# Editing a nanobody against the copper chaperone PCu(A)C

Target, PCu(A)C from Thermodesulfobacteriota: MKKTILPLILFFALARFSYAEDSIVISDAWVREVPPGTSVSAVYMTIENKGKYDDKLISMSSDVAESTELHMSKVDENGVATMEMIKILDLPRGEAVEFKPGGMHIMLIGLKESLVGKDSVKLNLKFEKSEVVEVKAPVKSTKNSGSGHHH

Starting nanobody, numbered sequentially along the chain: QVQLVESGGGLVQPGGSLRLSCAASGFTFYDYSMGWFRQDPGKEREFVAALLFVDDFPAYADSVKGRFTISRDNAKNTLYLQMNNPKPEDTAVYYCARIAPGKFDTRLSGIDYWGQGTQVTVSS

The predicted pose of the binder on its target:
């Protein structure tokens, strides 16, 4: 009785310690729902590096799209907007990076299926140092950029 | 073939309001960044506002921030500019514009199609 329980408890403790060393935390993930026939969409999230070492996001993938790209939108004081692809994103230790409308976003390119009525999209995020993280991002139909909802 | 047709221009009093519309056809409306530009006689067109693809993030020229609101209705393929508290310096021809795909840029070199323009006149 007592010896058998003690080994099992130690095993669970070691397993939890191992999982606690994985330090990339994804929060507030969502995918923009787009009209049928649209070929692209965007994924937003917060990526926090709670680990002891600097890391990098080096690639992304999703089965719902032919390809994925990380992009940054910028608008200067004169209203000039640009969008640039980011090949590798630095994730300094102890810091969070936010993907949000008007800033950084993961572009899903060549959508293979409609997102209308879909609950979520799976993405795989590959890092330089950390293990691959699978993200389940809910599909959201509401958007707060631009406000012209007319019937 | 791509068409952009503006409407809703006219005379408005300072402190009043006016809403411009741009009916779009001939392309997948949602896939493009769209904008409003304006022009005084003898000058180049200047940026007013844009909705940036893919997130419909609004961008505004400093001169209109807090007074104008850009929006669109993807079901109706229509872009809007709500002009609140217009000033005499907002008097211009207003143009709907489609921003060229693949390389986003709200400068004039980034625009691949223009509407015909609609006159807005702000008077006392």
């Amino acid at each position: 009785m007592k010896k058998t329980i003690l080994p099992l408890i130690l095993f669970f403790a070691l397993a939890r310690f191992s999982y606690a060393e994985d330090s990339i935390v994804i929060s507030d993930a969502w995918v923009r729902e787009v009209p049928p026939g649209t070929s692209v969409s965007a994924v937003y999230m917060t990526i926090e590096n709670k680990g002891k070492y600097d890391d990098k996001l080096i690639s992304m993938s999703s089965d719902v799209a032919e390809s994925t790209e990380l992009h940054m939108s910028k608008v200067d004081e004169n209203g000039v907007a640009t969008m640039e692809m980011i090949k590798i994103l630095d994730l300094p230790r102890g810091e969070a990076v936010e993907f949000k409308p008007g800033g950084m976003h993961i572009m899903l390119i060549g959508l293979k299926e409609s997102l209308v009525g879909k609950d979520s999209v799976k993405l795989n995020l590959k890092f330089e140092k950390s293990e691959v993280v699978e993200v389940k991002a809910p599909v959201k139909s509401t958007k707060n950029s631009g406000s012209g909802h007319h019937h | 073939q791509v068409q952009l047709v503006e409407s809703g221009g006219g005379l408005v009093q300072p402190g009043g309001s006016l809403r411009l519309s741009c009916a779009a056809s001939g392309f997948t409306f949602y896939d493009y960044s769209m904008g409003w530009f304006r022009q005084d006689p003898g000058k180049e067109r200047e940026f007013v506002a844009a909705l940036l693809f893919v997130d419909d993030f609004p961008a505004y020229a400093d001169s209109v921030k807090g007074r104008f609101t850009i929006s669109r209705d993807n079901a109706k393929n229509t872009l809007y500019l709500q002009m609140n508290n217009p000033k005499p310096e907002d008097t211009a021809v207003y143009y709907c514009a489609r921003i060229a795909p693949g390389k986003f840029d709200t400068r004039l070199s980034g625009i691949d199609y223009w509407g015909q323009g609609t006159q807005v006149t702000v008077s006392s």

Every structure and every effect on binding described here is a computed prediction, not a measurement.

## G to Y at position 102

What is the predicted verdict on G to Y at position 102, in CDR3: tighter, looser or unchanged binding?

Result: Tighter. The starting design has no reliable placement on the target, whereas here Y102 hydrogen-bonds to target S39 and rests against target V40. Its hydroxyl and ring plausibly supply an anchor that glycine cannot. This variant becomes the incumbent, the best design so far and the base for further edits.

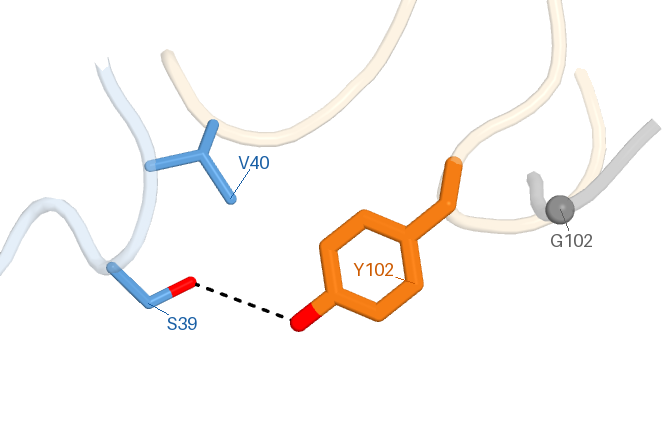
G to Y at position 102, with the old residue in gray, the new in orange, and target S39 and V40 in blue. Dashes in these pictures mark polar contacts in a single prediction; only those that persist from model to model count as bonds in the text.

## T to I at position 106

Is T to I at position 106, in CDR3, expected to strengthen binding?

Result: No, to weaken it. Binder T106 pairs backbone to backbone with target A81, and its side chain makes another hydrogen bond to that backbone. Isoleucine lacks the hydroxyl, which may be why the variant has no dependable pose. T106 stays.

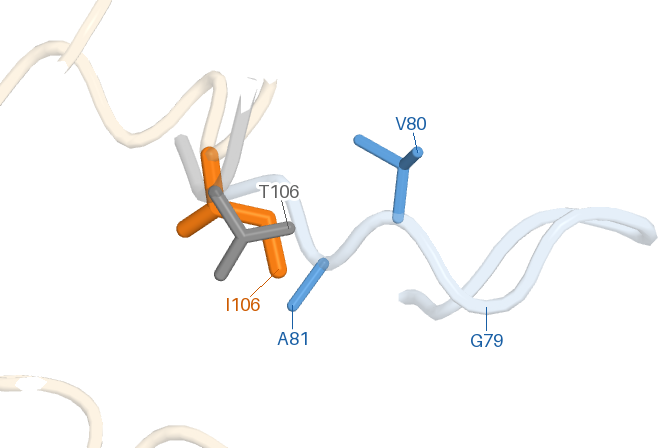
T to I at position 106, beside target G79, V80 and A81.

## V to N at position 54 and F to L at position 57

In CDR2, are V to N at position 54 and F to L at position 57 together a predicted downgrade?

Result: Yes, a downgrade. Binder V54 sits against target A42, H105 and M107, with its backbone bonded to target R32, while binder F57 lies on target G102. The variant cannot be placed with confidence. A polar amide may suit that largely nonpolar patch poorly, and leucine lacks a flat ring, but the effects cannot be separated. Both edits are dropped.

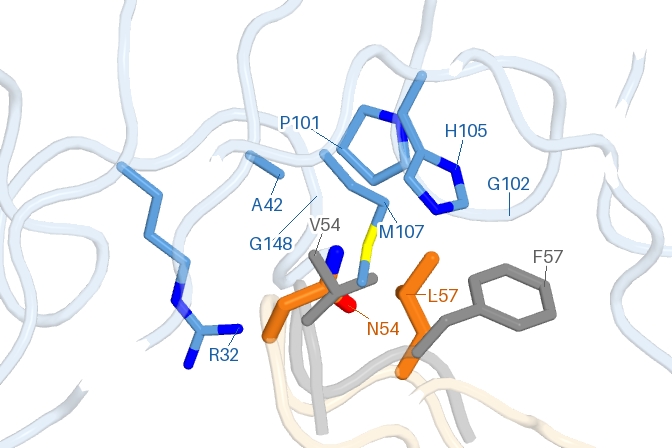
V to N at position 54 and F to L at position 57, with target residues including R32, A42, G102, H105 and M107.

## D to Y at position 31

Is the variant with D to Y at position 31, in CDR1, predicted to bind more strongly?

Result: No, it appears to bind far more weakly. Binder D31 nestles against target T38 and S39, hydrogen-bonding to both the backbone and side chain of S39. A bulky ring probably cannot reproduce that compact polar fit, and no reliable pose remains. D31 stays.

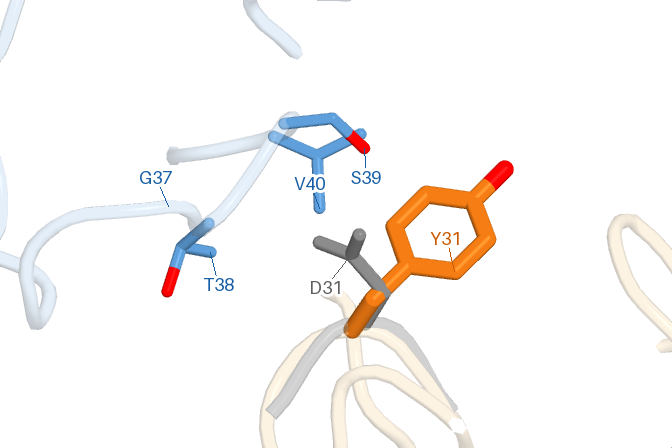
D to Y at position 31, laid onto the earlier pose beside target G37, T38, S39 and V40.

## T to I at position 28

Does T to I at position 28, in CDR1, make modelled binding tighter, looser or the same?

Result: About the same. Both residues only graze target G37 and T38, so polarity seems to matter little at this edge. A backbone hydrogen bond appears between binder F104 and target T82, without evident benefit. The incumbent stands.

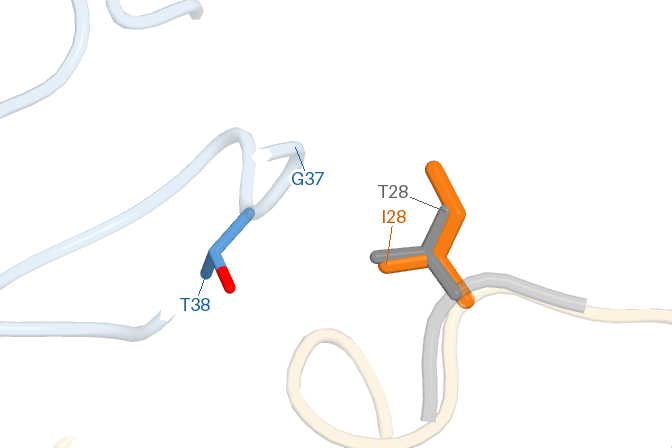
T to I at position 28, near target G37 and T38.

## R to K at position 107

Will R to K at position 107, in CDR3, give a stronger predicted hold on the target?

Result: No, a weaker one. Binder R107 leans on target V80, and with lysine the pose becomes uncertain. Since both are positive, arginine's longer reach or flat tip may matter more than its charge. R107 stays.

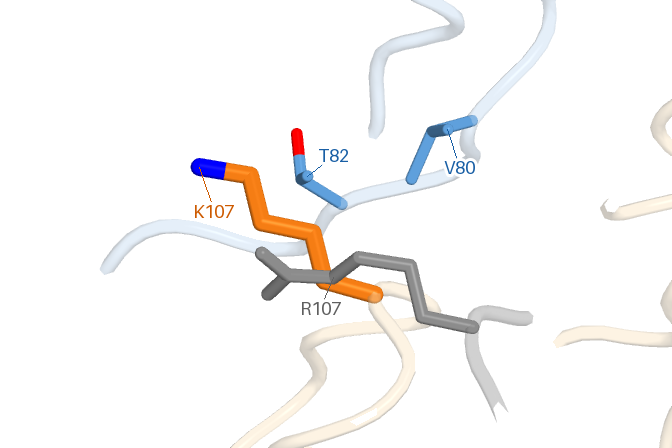
R to K at position 107, near target V80 and T82.

## Y to K at position 102

Should Y to K at position 102 count as a predicted downgrade from the incumbent?

Result: Yes. Binder Y102 bonds to target S39 and covers target V40, while lysine, like the original glycine, yields no trustworthy pose. A long side chain is evidently not enough, and the rigid ring with its hydroxyl seems to count. Y102 stays.

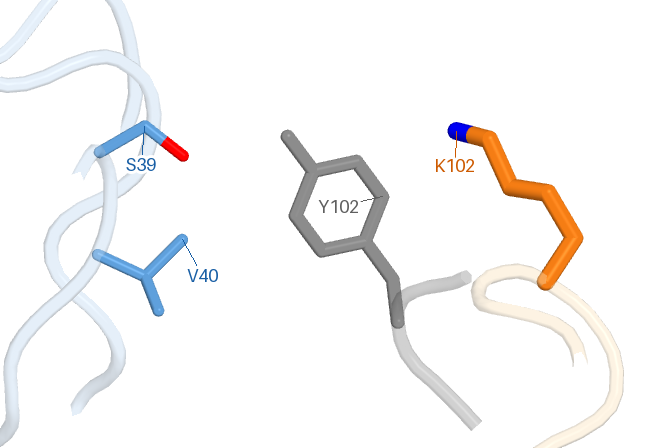
Y to K at position 102, laid onto the earlier pose beside target S39 and V40.

## Y to S at position 30 and P to R at position 101

Are Y to S at position 30 (CDR1) and P to R at position 101 (CDR3) together predicted to strengthen binding?

Result: Yes, binding appears stronger. Binder Y30 hydrogen-bonds to target R32 and touches target V34, P35 and T38. S30 keeps only P35 and T38, but adds a hydrogen bond to T38. Binder P101 has no consistent contact, whereas R101 hydrogen-bonds to target S39. Both new residues may suit this hydroxyl-rich loop, though neither can take sole credit. The incumbent now carries both.

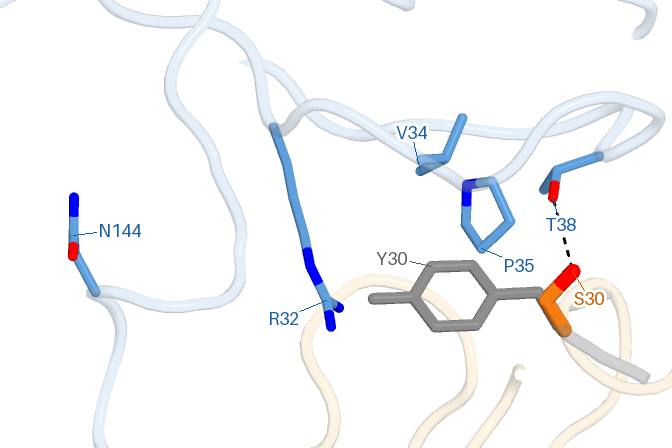
Y to S at position 30, near target R32, V34, P35 and T38.

## L to Y at position 52

What is the forecast for L to Y at position 52, in CDR2: tighter, looser or unchanged?

Result: Looser. Binder L52 only brushes target S73, M83 and H105. Tyrosine presses against M83 and H105 and hydrogen-bonds to H105, but binder F53 loses target M83 and M107, and binder D31 loses its packing against target T38. The larger ring seems to gain contacts at its neighbours' expense. The edit is dropped.

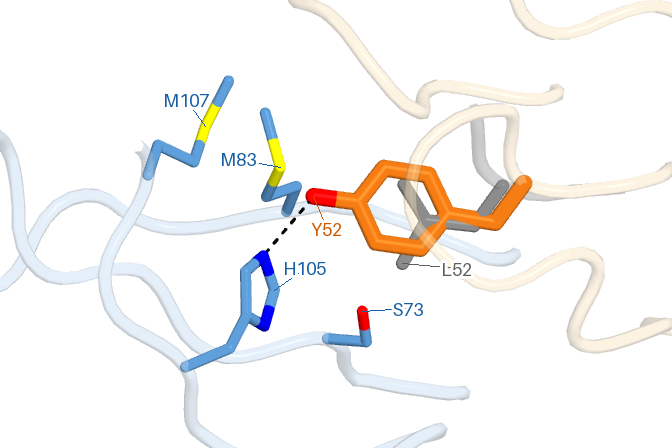
L to Y at position 52, among target S73, M83, H105 and M107.

## F to W at position 104

Will F to W at position 104, in CDR3, improve modelled binding?

Result: No, it is about as strong. Binder F104 lies along target A81 and T82 and shares a backbone hydrogen bond with target M83. Tryptophan keeps these and adds side-chain contact with target S73 and M83, yet the extra surface appears to buy nothing. F104 stays.

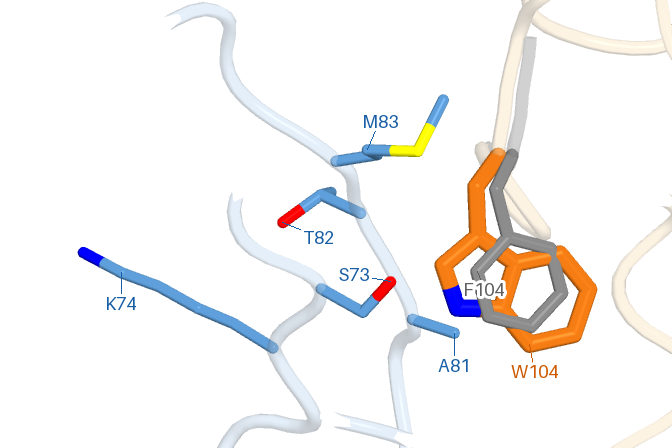
F to W at position 104, beside target S73, A81, T82 and M83.

## F to M at position 57

Is F to M at position 57, in CDR2, a predicted step down from the incumbent?

Result: Yes, a large one. Methionine keeps binder F57's contact with target G102 and even adds target P101, so the contacts do not explain the drop. Perhaps a flat ring lies better against a glycine, which would also fit the earlier variant carrying leucine here. F57 stays.

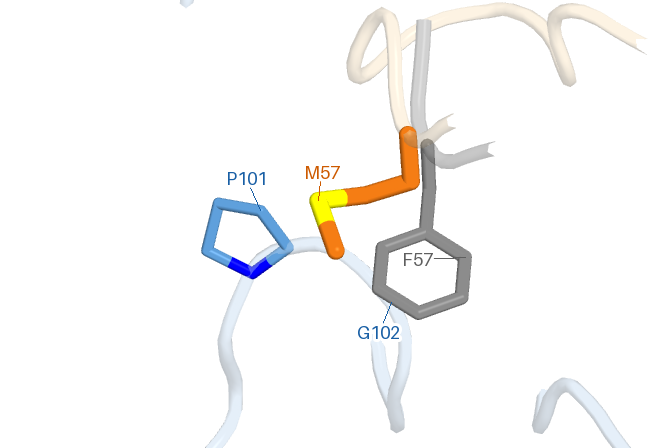
F to M at position 57, against target P101 and G102.

## L to N at position 52

Is the variant with L to N at position 52 predicted to bind more strongly?

Result: Yes, it appears to. Asparagine turns leucine's glancing contacts into a hydrogen bond with target S73, although binder R101 loses its bond to target S39. A compact amide seems to find a polar partner without the disturbance tyrosine causes. This variant becomes the incumbent.

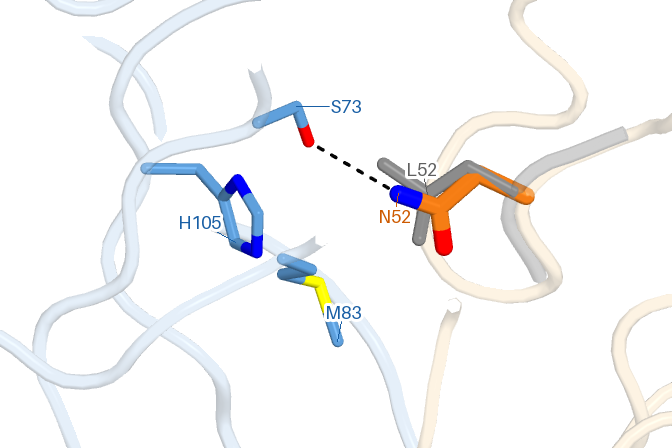
L to N at position 52, near target S73, M83 and H105.

## N to D at position 52 and A to L at position 59

With N to D at position 52 and A to L at position 59, both in CDR2, is predicted binding tighter, looser or the same?

Result: Much looser. Binder D52 loses the hydrogen bond to target S73. Binder L59 meets target V75 and A81, where alanine only skims A81. Elsewhere, binder D55 gains a bond to target Y44, while binder S30 and F104 lose packing against target T38 and T82, respectively. An unpartnered charge, the added bulk or both could be responsible. Neither edit is kept.

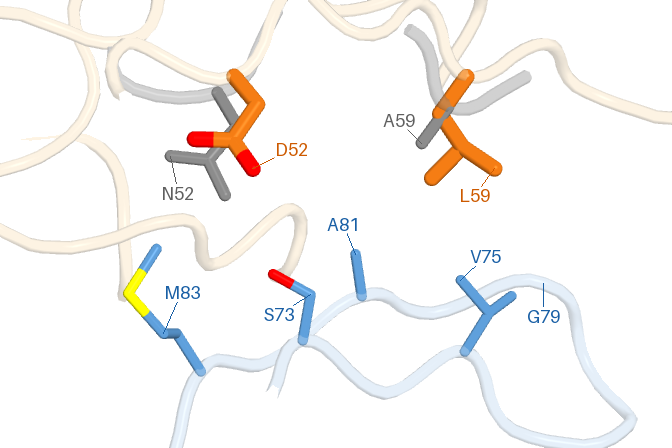
N to D at position 52 and A to L at position 59, near target S73, V75, A81 and M83.

## F to L at position 104

Is F to L at position 104 expected to let the binder engage more strongly?

Result: No, about as strongly. Leucine preserves the contacts with target A81, T82 and M83, including the backbone hydrogen bond. Together with the tryptophan variant, this suggests that backbone pairing matters more here than the size of the hydrophobic side chain. F104 stays.

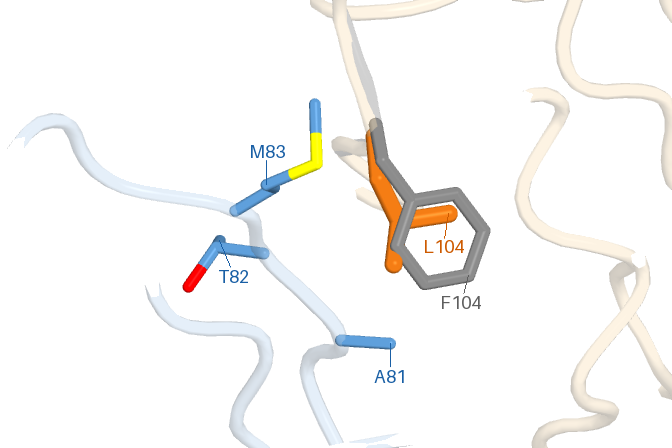
F to L at position 104, along target A81, T82 and M83.

## R to H at position 101

Would R to H at position 101, in CDR3, be a downgrade in predicted binding?

Result: No, essentially a lateral move. In this incumbent, binder R101 makes only faint contact with target S39, and histidine does likewise, so there seems little to lose. R101 stays.

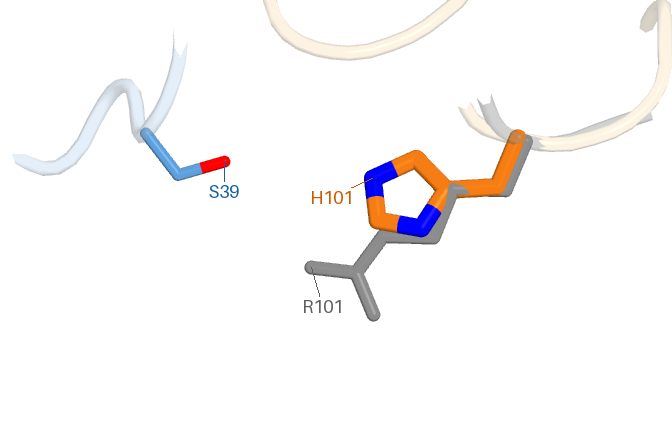
R to H at position 101, near target S39.

## F to V at position 53

Is the variant with F to V at position 53, in CDR2, predicted to bind more strongly?

Result: Yes, it appears stronger. Valine gives up the ring's contacts with target V40, M83 and M107 but keeps the backbone hydrogen bond to target R32. Binder Y102 now reaches target M107, and binder R101 regains its bond to target S39. Removing bulk may let CDR3 settle closer. This variant becomes the incumbent.

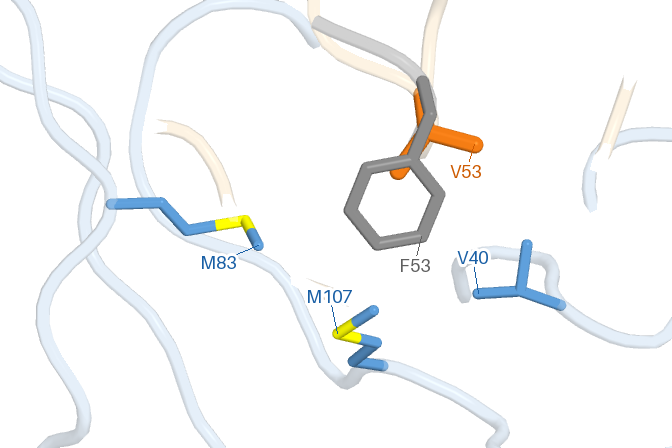
F to V at position 53, facing target V40, M83 and M107.

## D to T at position 56

What is the predicted verdict on D to T at position 56, in CDR2: tighter, looser or unchanged?

Result: Far looser. Binder D56 forms a salt bridge with target R32, which neutral threonine hardly reaches. Binder F57 also loses target P101, and framework N74 loses target P35, suggesting that the charge pair steadies the wider interface. D56 stays.

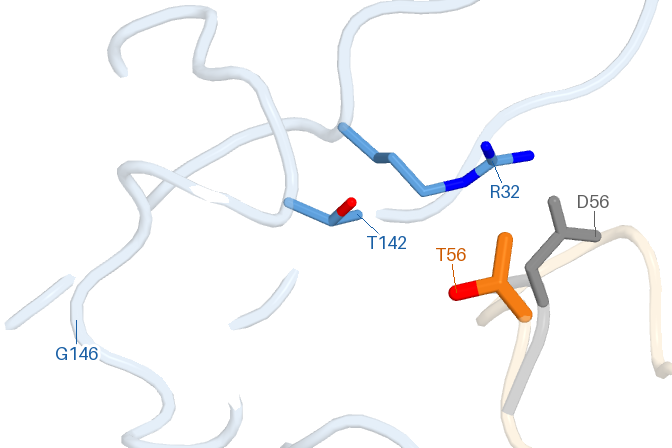
D to T at position 56, near target R32, T142 and G146.

## The best design and what the target favors

The best design carries five edits: Y to S at position 30, L to N at position 52, F to V at position 53, P to R at position 101 and G to Y at position 102. It has a confidently modelled interface and is predicted to bind far better than the start.

Final sequence: QVQLVESGGGLVQPGGSLRLSCAASGFTFSDYSMGWFRQDPGKEREFVAALNVVDDFPAYADSVKGRFTISRDNAKNTLYLQMNNPKPEDTAVYYCARIARYKFDTRLSGIDYWGQGTQVTVSS

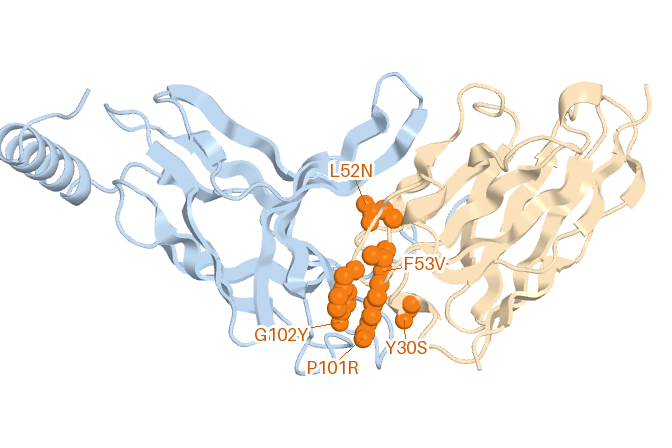
The final complex, with the target in pale blue, the binder in pale orange and the changed side chains as orange spheres.

Around target R32, the predictions favor an acidic partner, binder D56, backed by backbone hydrogen bonds from binder V53 and V54. At the target's T38 and S39 loop, they favor small polar residues, binder S30 and D31, along with Y102, which bonds to S39 while covering target V40, M107 and I109.

Along the target strand from V80 to M83, they favor backbone pairing through binder positions 104 and 106, with a hydrophobic residue at 104, threonine's hydroxyl at 106 and arginine at 107. In CDR2, they favor a small neutral amide at 52 for target S73, modest nonpolar residues at 53 and 54, and an aromatic ring at 57 against target P101 and G102. Binder positions 28 and 101 appear more tolerant.

The predictions argue against bulky rings at binder positions 31, 52 and 53, removing the charge at 56 or the hydroxyl at 106, and replacing the rings at 57 and 102 with flexible chains. On this target, extra contacts alone are a poor guide to better predicted binding.